Designing a nanobody against a histidine kinase domain from Nitrosopumilales

The starting design was a nanobody of 112 residues that had no well-defined resting place on its target, a histidine kinase domain-containing protein from Nitrosopumilales. None of these nanobodies was made or assayed, so every structure and every effect on binding described here is a prediction.

Target sequence, possibly one domain of the full protein: MPTADVKISCDPIRMTLVFTNLLTNAIDAINGSGAISVKVKQTKNKIIIDFENSGPTIPQDIMEKIFDPLFTTKSNGTGLGLPTCKKIVRQHNGDISVKNNPTTFTIELPQ

Starting nanobody: EVQLVESGGGLVQAGGSLRLSCVASGITISNDLLAWYRQPPGNERDWVATIYKGYEVYADSVKGRFTVSRDNAKNTLYLQMNSLEPEDTATYYCWDQRAGIWGQGTLVTVSS

Predicted complex (target, then binder):
Amino acid sequence: MPTADVKISCDPIRMTLVFTNLLTNAIDAINGSGAISVKVKQTKNKIIIDFENSGPTIPQDIMEKIFDPLFTTKSNGTGLGLPTCKKIVRQHNGDISVKNNPTTFTIELPQ
Amino acid sequence: EVQLVESGGGLVQAGGSLRLSCVASGITISNDLLAWYRQPPGNERDWVATIYKGYEVYADSVKGRFTVSRDNAKNTLYLQMNSLEPEDTATYYCWDQRAGIWGQGTLVTVSS
């Protein structure tokens, strides 16, 4: 009995752009010196992707603002920017967050 | 026009090795972010590895077993796959960020 593919409400092209943007940010943040880690974990309900880099910490006073479309620190000049990444992730019923020590951007997507 | 063409897939026994190639035509990929993705049967396309600005970044599931590289003279991206496992069975795609294009894919089947 053929089983129809279960369509996840995820646009692979747009999520590829978000994934690549965060990876580019991590690579650019270490500016030729440092370490990058990308970890993908799946649970029953979620896919969790961490983009970690050993680059400079994000100042506390802008931590809550870096995803705000009215606040810009120019991501790298070639990508979508963090506010656009948040928009796309939210359109897929996910969330994006950031922490320091080490600097880590995290995407959570429902499964 | 602009194309990415993967090759080198096939049937291999667990523990074996394969090298995939992705040849670009119509564009020069030498400075691009390039990636390998794979789509296991009946599943979504998963990230495998990326090469950009001299950095190679790998998914945890392939780290230490797979190596991504590029040969700018041949305008070609490679994926060396060692210690293959049945869970590596998938269609493998290359992707160029700047052009926004995917290849057609090459099937890798790993038998136990």

Residues are numbered sequentially along each chain, without an antibody numbering scheme. Each design carried a single edit and was compared with the baseline, meaning the best design up to that point. The edited residues all belonged to the nanobody's binding loops, CDR1, CDR2 and CDR3.

1. Val57Thr, in CDR2, was predicted to be harmful. Threonine keeps the branched shape of valine but swaps a methyl group for a hydroxyl, so the position became more polar at nearly the same size. Neither nanobody could be placed reliably on the target, which left no contacts to explain the difference. The starting design remained the baseline.

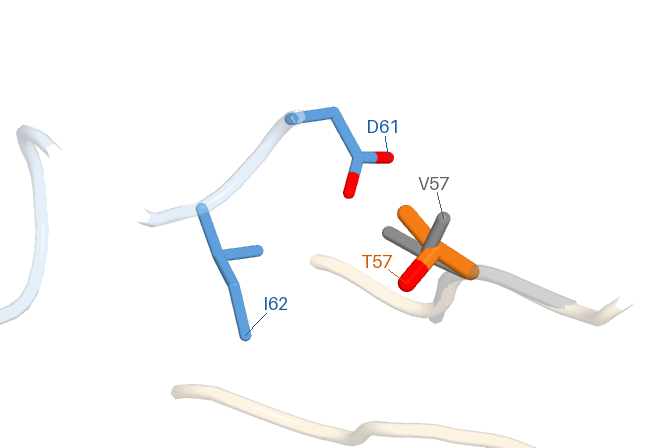
Val57Thr near target Asp61 and Ile62, with the old binder laid onto the new pose; in the close-ups the old side chain is gray, the new one orange and the target's residues blue. Each close-up shows one of several predicted models, with close polar atoms joined by dashes; the text goes by what most predictions agree on, which may be fewer bonds.

2. With Tyr52Ala, also in CDR2, the nanobody was expected to be a weaker binder. The edit cut a large aromatic side chain back to a methyl group. The binding mode was again uncertain both before and after, so the loss could not be traced to any particular target residue. The tyrosine stayed.

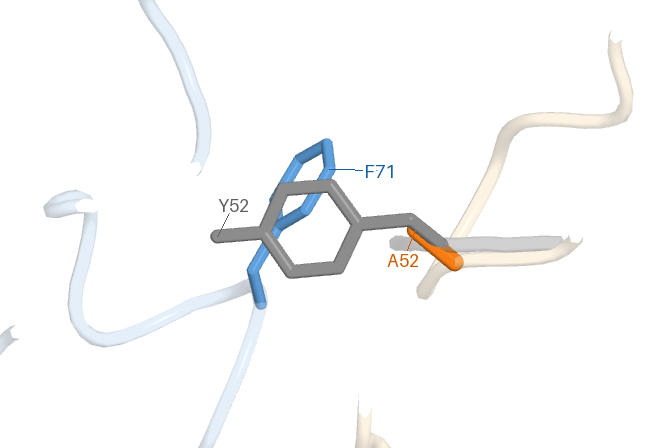
Tyr52Ala near target Phe71, with the old binder laid onto the new pose.

3. Gly100Val, in CDR3, was predicted to be helpful. Where the glycine version had no settled position, this design took up a defined one, with the new valine against Leu17 in a helical stretch of the target. Valine offers a nonpolar surface that glycine lacks and also restricts the backbone, and either property may have helped the loop to seat. This design became the baseline.

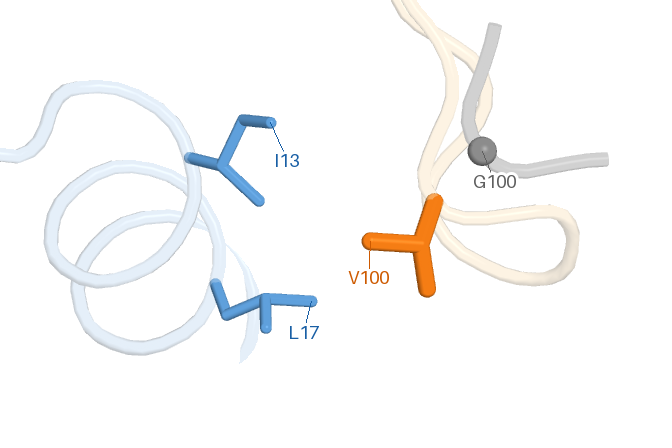
Gly100Val with target Ile13 and Leu17.

4. The design carrying Thr50Gln in CDR2 was expected to be a much weaker binder. In the baseline, Thr50 rested against the target's helical Leu23, but with glutamine the complex lost its defined arrangement. A longer side chain ending in a polar amide was probably hard to bury beside a leucine, which offers it no hydrogen-bonding partner. Thr50 was retained.

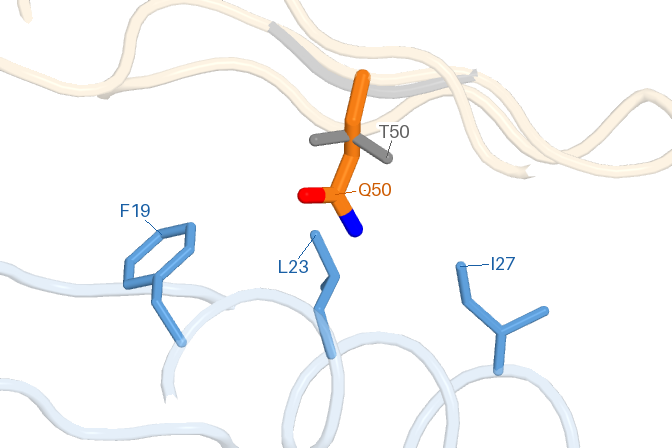
Thr50Gln with target Phe19, Leu23 and Ile27, the variant laid onto the earlier design's pose.

5. Tyr52Ile was predicted to be very harmful. Now that the baseline had a defined position, its Tyr52 could be seen lying across the target's Thr24 and Ile27, about one helical turn apart. The isoleucine variant could not be placed with any certainty. Hydrophobicity alone was apparently not enough, perhaps because a short, branched side chain cannot cover the same surface as a flat ring. The edit was dropped.

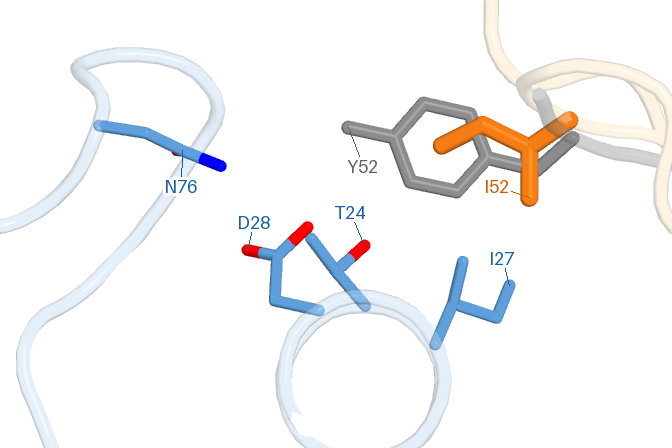
Tyr52Ile with target Thr24, Ile27, Asp28 and Asn76.

6. Tyr55Glu, further along CDR2, gave what was expected to be a weaker binder. The tyrosine had touched the target's Ile27, Ile30 and Gly32, and had hydrogen-bonded to the backbone of Gly32 and Ser33 just beyond the helix. With glutamate, no dependable binding mode remained. A negative charge may have been poorly tolerated beside isoleucines and backbone carbonyls, although the edit removed the ring at the same time. The baseline was unchanged.

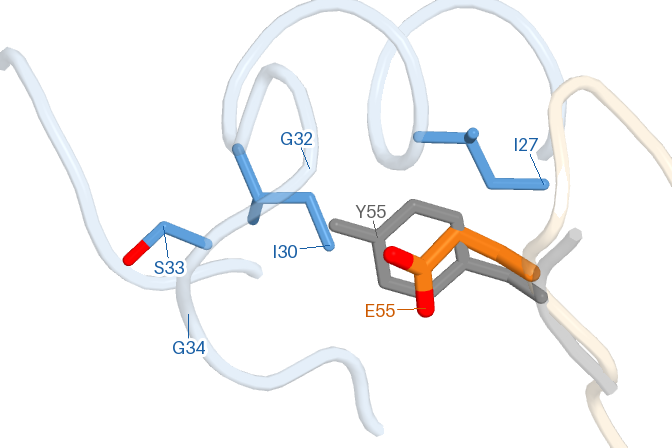
Tyr55Glu with target Ile27, Ile30, Gly32, Ser33 and Gly34.

7. Tyr52Ser was predicted to do a great deal of harm. Serine retained a hydroxyl, but on a side chain far too short to stand in for the ring that lay over the target's Thr24 and Ile27, and the nanobody's placement became uncertain. Taken with the isoleucine result, this suggested that neither a small polar group nor an aliphatic one could do the tyrosine's job. Tyr52 was kept.

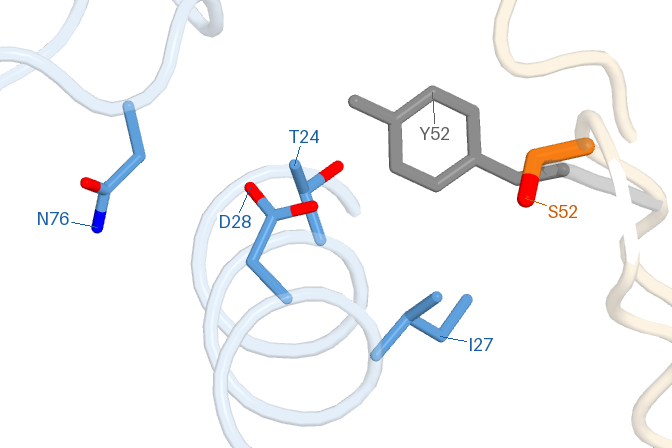
Tyr52Ser with target Thr24, Ile27, Asp28 and Asn76, the variant laid onto the earlier design's pose.

8. Val100Ile was predicted to be harmless, with no real gain either. Isoleucine met the target's Leu17 just as valine had, and its extra carbon found no new partner. A branched hydrophobic residue of either size seemed to satisfy this spot, and the baseline kept its valine.

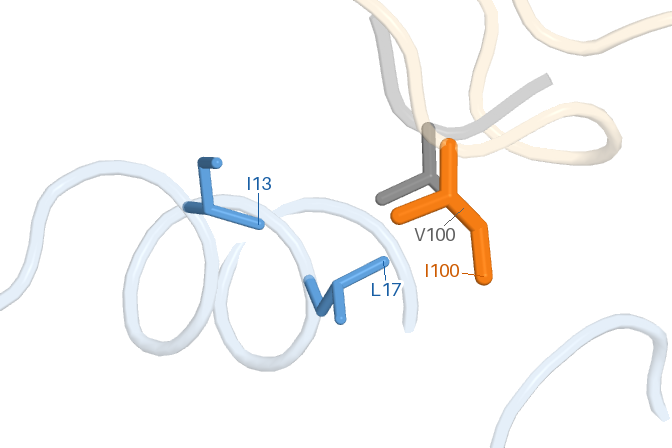
Val100Ile with target Ile13 and Leu17.

9. With Tyr55Gln, the design was expected to be a stronger binder. Glutamine still lay against the target's Ile27 and Ile30, but it gave up the tyrosine's contact with Gly32 and the backbone hydrogen bonds to Gly32 and Ser33. Meanwhile the nanobody's Val57 gained a contact with Ile27, so the slimmer side chain may have let CDR2 settle more snugly on the helix. Since glutamine and glutamate are almost the same shape, the result also pointed to charge as the likely trouble in design 6. Gln55 was carried into the new baseline.

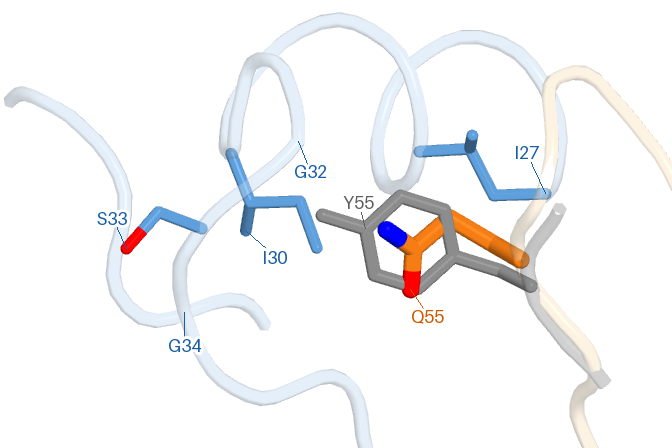
Tyr55Gln with target Ile27, Ile30, Gly32, Ser33 and Gly34.

10. Arg98Lys, in CDR3, left predicted binding essentially unchanged. Neither side chain made a persistent contact with the target, and both carry a positive charge, so there was little for the exchange to alter. Arg98 stayed in the baseline.

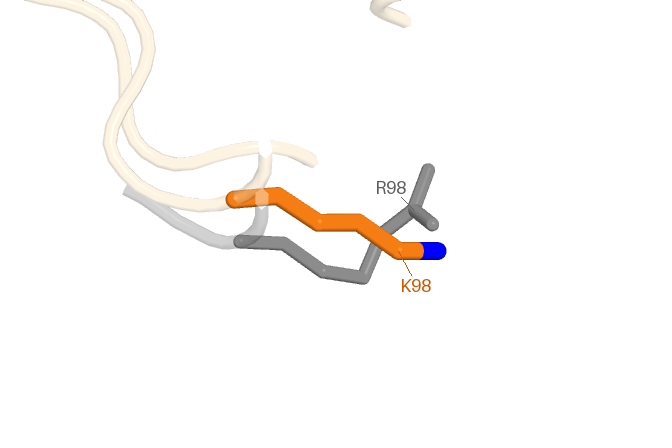
Arg98Lys, with no target residue close enough to be drawn.

11. Trp95Tyr, at the start of CDR3, was predicted to be harmless but no improvement. Tryptophan had covered the target's Thr16 and Leu17, whereas tyrosine covered Thr16 and Thr20. Elsewhere, the nanobody's Gln55 picked up a hydrogen bond to the backbone of target Gly32, while its framework residue Tyr37 lost touch with target Thr16. The gains and losses appeared to cancel, suggesting that either aromatic ring could serve on this part of the helix. The tryptophan was retained.

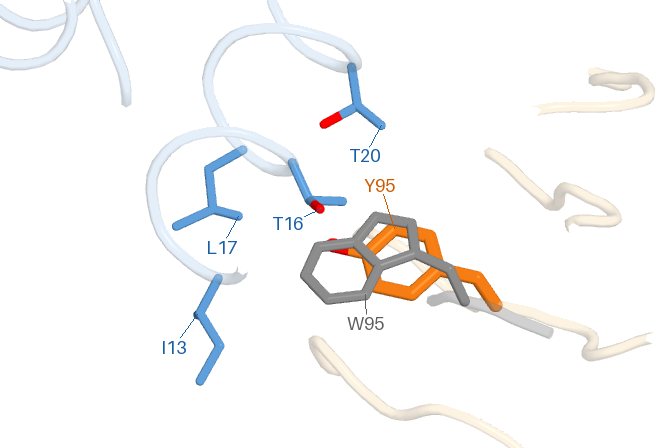
Trp95Tyr with target Ile13, Thr16, Leu17 and Thr20.

12. Val57Tyr produced what was expected to be a far weaker binder. In the baseline, Val57 nestled among the target's Leu23 and Ile27, from the helix, and Ile36, from a neighbouring strand. With tyrosine there, the complex no longer had a clear arrangement. The ring was probably too large for a hydrophobic recess that valine already fitted, and the edit was discarded.

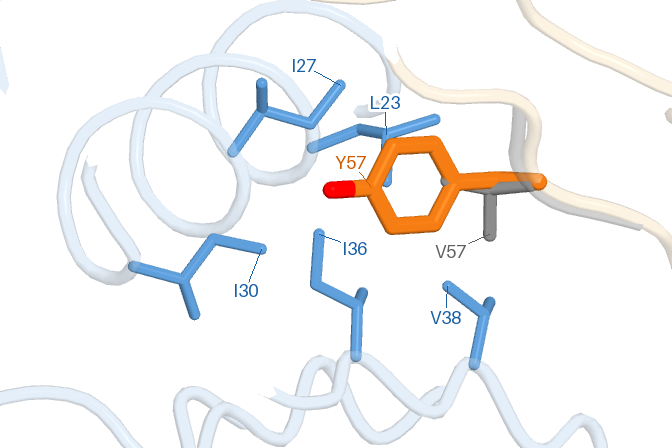
Val57Tyr with target Leu23, Ile27, Ile30, Ile36 and Val38, the variant laid onto the earlier design's pose.

13. Val57Ala was predicted to be very harmful as well. Alanine lacks the two methyl branches with which valine reached the target's Leu23, Ile27 and Ile36, and the variant had no reliable position. It presumably left the recess underfilled. With both a larger and a smaller residue faring badly, the site appeared to be selective for size, and Val57 stayed.

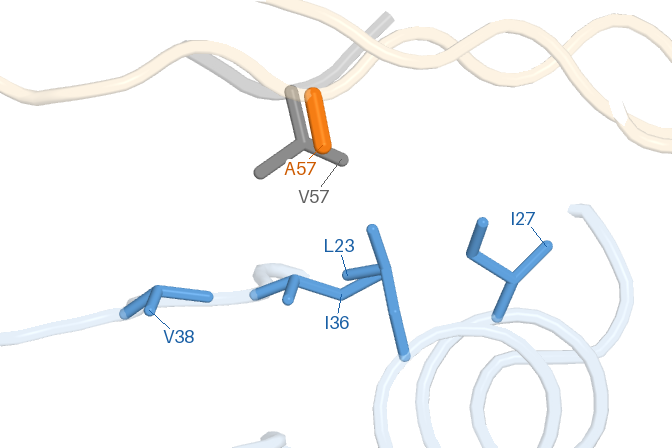
Val57Ala with target Leu23, Ile27, Ile36 and Val38.

14. The Tyr52Thr design was expected to bind much more weakly than the baseline. Threonine combines a hydroxyl with a branched, partly nonpolar shape, yet the defined binding mode disappeared along with the tyrosine's contacts to target Thr24 and Ile27. This fitted the idea that the breadth and reach of the ring were what mattered. The edit was not kept.

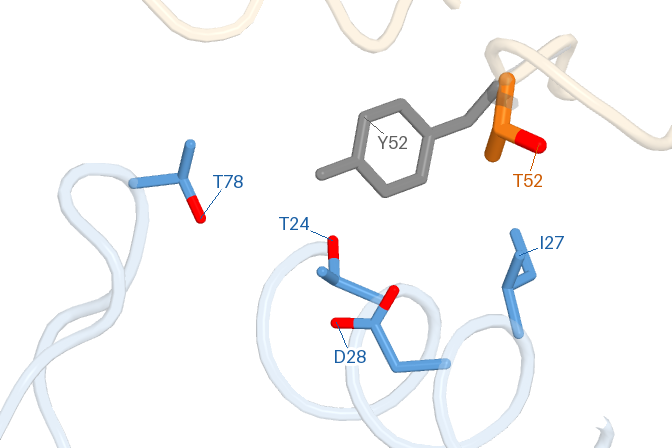
Tyr52Thr with target Thr24, Ile27, Asp28 and Thr78, the variant laid onto the earlier design's pose.

15. Leu33Ala, in CDR1, was predicted to be helpful. Leucine had pressed against the target's Thr20, while alanine only grazed Thr20 and Thr24. With that bulk gone, the nanobody's Gln97 in CDR3 gained a hydrogen bond to the backbone of target Leu17, although its Gln55 lost contact with target Ile30. The benefit therefore looked indirect: the leucine may have been holding the helix slightly away, and trimming it could have let CDR3 seat better. This design took over as the baseline.

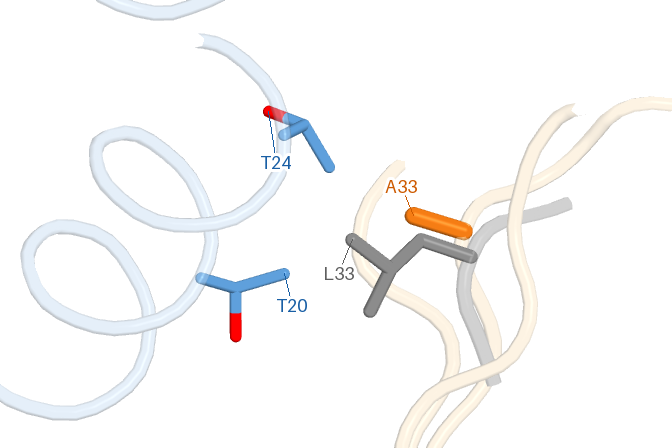
Leu33Ala with target Thr20 and Thr24.

16. Val57Ser was expected to give a much weaker binder. Valine was still lodged among the target's Leu23, Ile27 and Ile36 in the new baseline, and the serine variant could not be placed dependably. Being both smaller and more polar, serine would probably leave a gap and bring a hydroxyl into greasy surroundings. The threonine of design 1 was consistent with a dislike of polarity here, though that comparison had no defined complex behind it. Valine was retained.

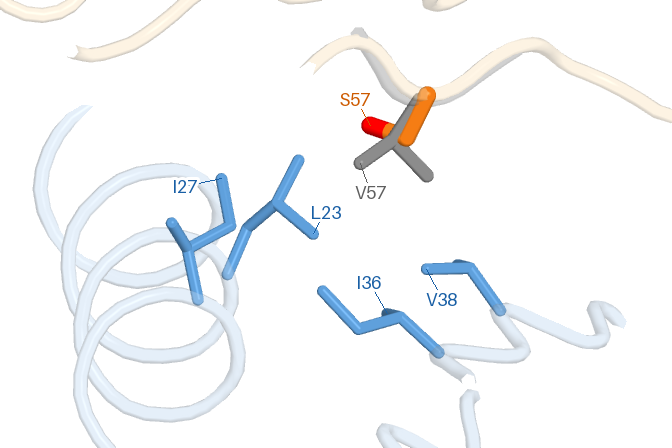
Val57Ser with target Leu23, Ile27, Ile36 and Val38, the variant laid onto the earlier design's pose.

17. Thr50Phe was predicted to be harmful. The phenylalanine itself touched more of the target than threonine had, reaching Thr20, Thr24 and Ile27 as well as Leu23. However, the nanobody's Val57 lost its contacts with Leu23 and Ile27. The ring seemed to have claimed the helix at the expense of a well-fitted neighbour, so a broader footprint for one residue did not make a better interface. As with glutamine, extra size at position 50 looked unwelcome, and the threonine stayed.

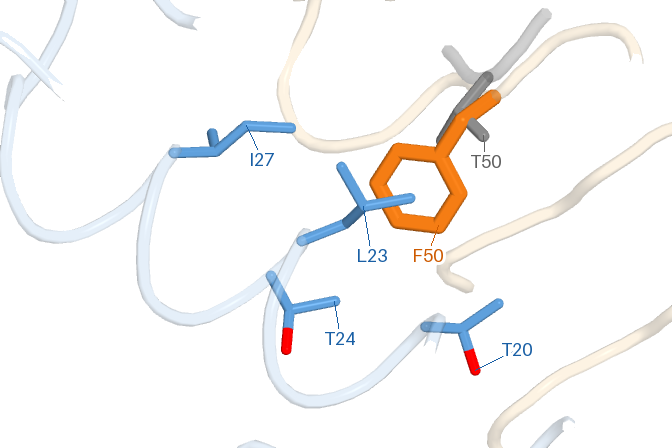
Thr50Phe with target Thr20, Leu23, Thr24 and Ile27.

18. With Tyr52Arg, the nanobody was expected to be a far weaker binder. Arginine has ample reach and might in principle have paired with the target's nearby Asp28, but the variant had no settled position. A flexible, charged chain was apparently no substitute for a rigid aromatic face over target Thr24 and Ile27. The baseline was left as it was.

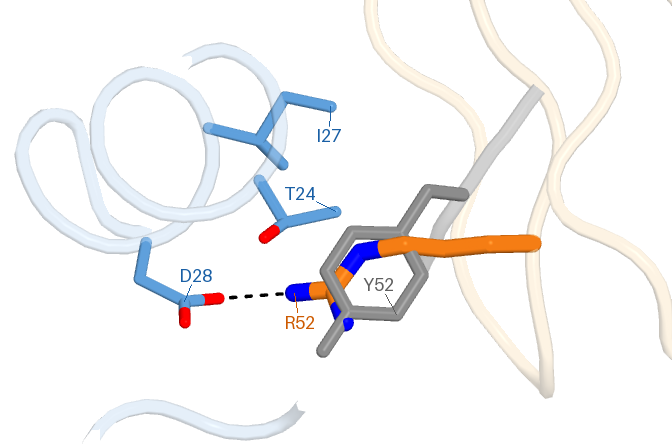
Tyr52Arg with target Thr24, Ile27 and Asp28.

The best design overall was design 15, which combined Gly100Val, Tyr55Gln and Leu33Ala. It was expected to be a much stronger binder than the starting nanobody, although its modelled interface was only moderately certain.

Final nanobody: EVQLVESGGGLVQAGGSLRLSCVASGITISNDALAWYRQPPGNERDWVATIYKGQEVYADSVKGRFTVSRDNAKNTLYLQMNSLEPEDTATYYCWDQRAVIWGQGTLVTVSS

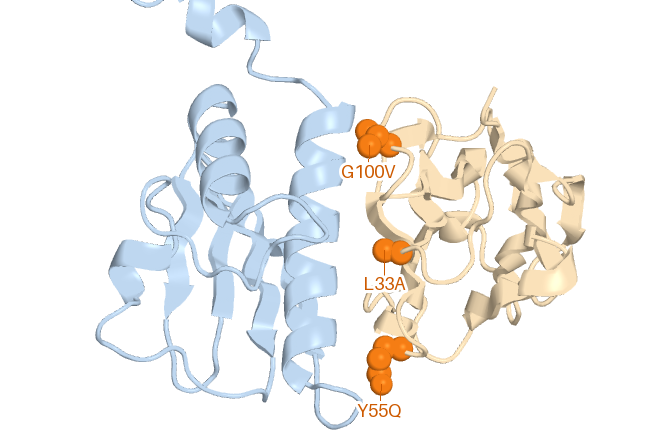
The whole final complex, with the target in pale blue, the binder in pale orange and the side chains that differ from the start as orange spheres.

In this model, the nanobody lay along the target's helical surface from Thr16 to Asp28 and extended onto the adjacent strand. At one end, its Trp95, Gln97 and Val100 gathered around target Leu17, with Gln97 hydrogen-bonding to that residue's backbone and to Thr20, while its Tyr37, Trp95 and Trp102 met target Thr16. In the middle, the framework's Trp47 covered target Phe19, Leu23 and Val38, with CDR2 lying over Leu23, Thr24, Ile27 and Ile36. Salt bridges joined the nanobody's Lys53 to target Asp28 and its Asp60 to target Lys39. The framework residues, Lys53 and Gln97 were never edited, so their importance was inferred from the structure alone.

For this target, the predictions favor a mostly hydrophobic surface closely fitted to the helix. On the binder, that means tyrosine at 52 over target Thr24 and Ile27, valine at 57 among target Leu23, Ile27 and Ile36, and a compact threonine at 50 against target Leu23. Toward target Thr16 and Leu17, they favor valine or isoleucine at 100 and accept tryptophan or tyrosine at 95. They also prefer a neutral glutamine at 55 and a small alanine at 33, both of which seemed to leave room for other residues to engage, while position 98 takes arginine or lysine equally well. They argue against glycine at 100, negative charge at 55, added bulk at 50, losing the ring at 52, and making 57 larger, smaller or more polar.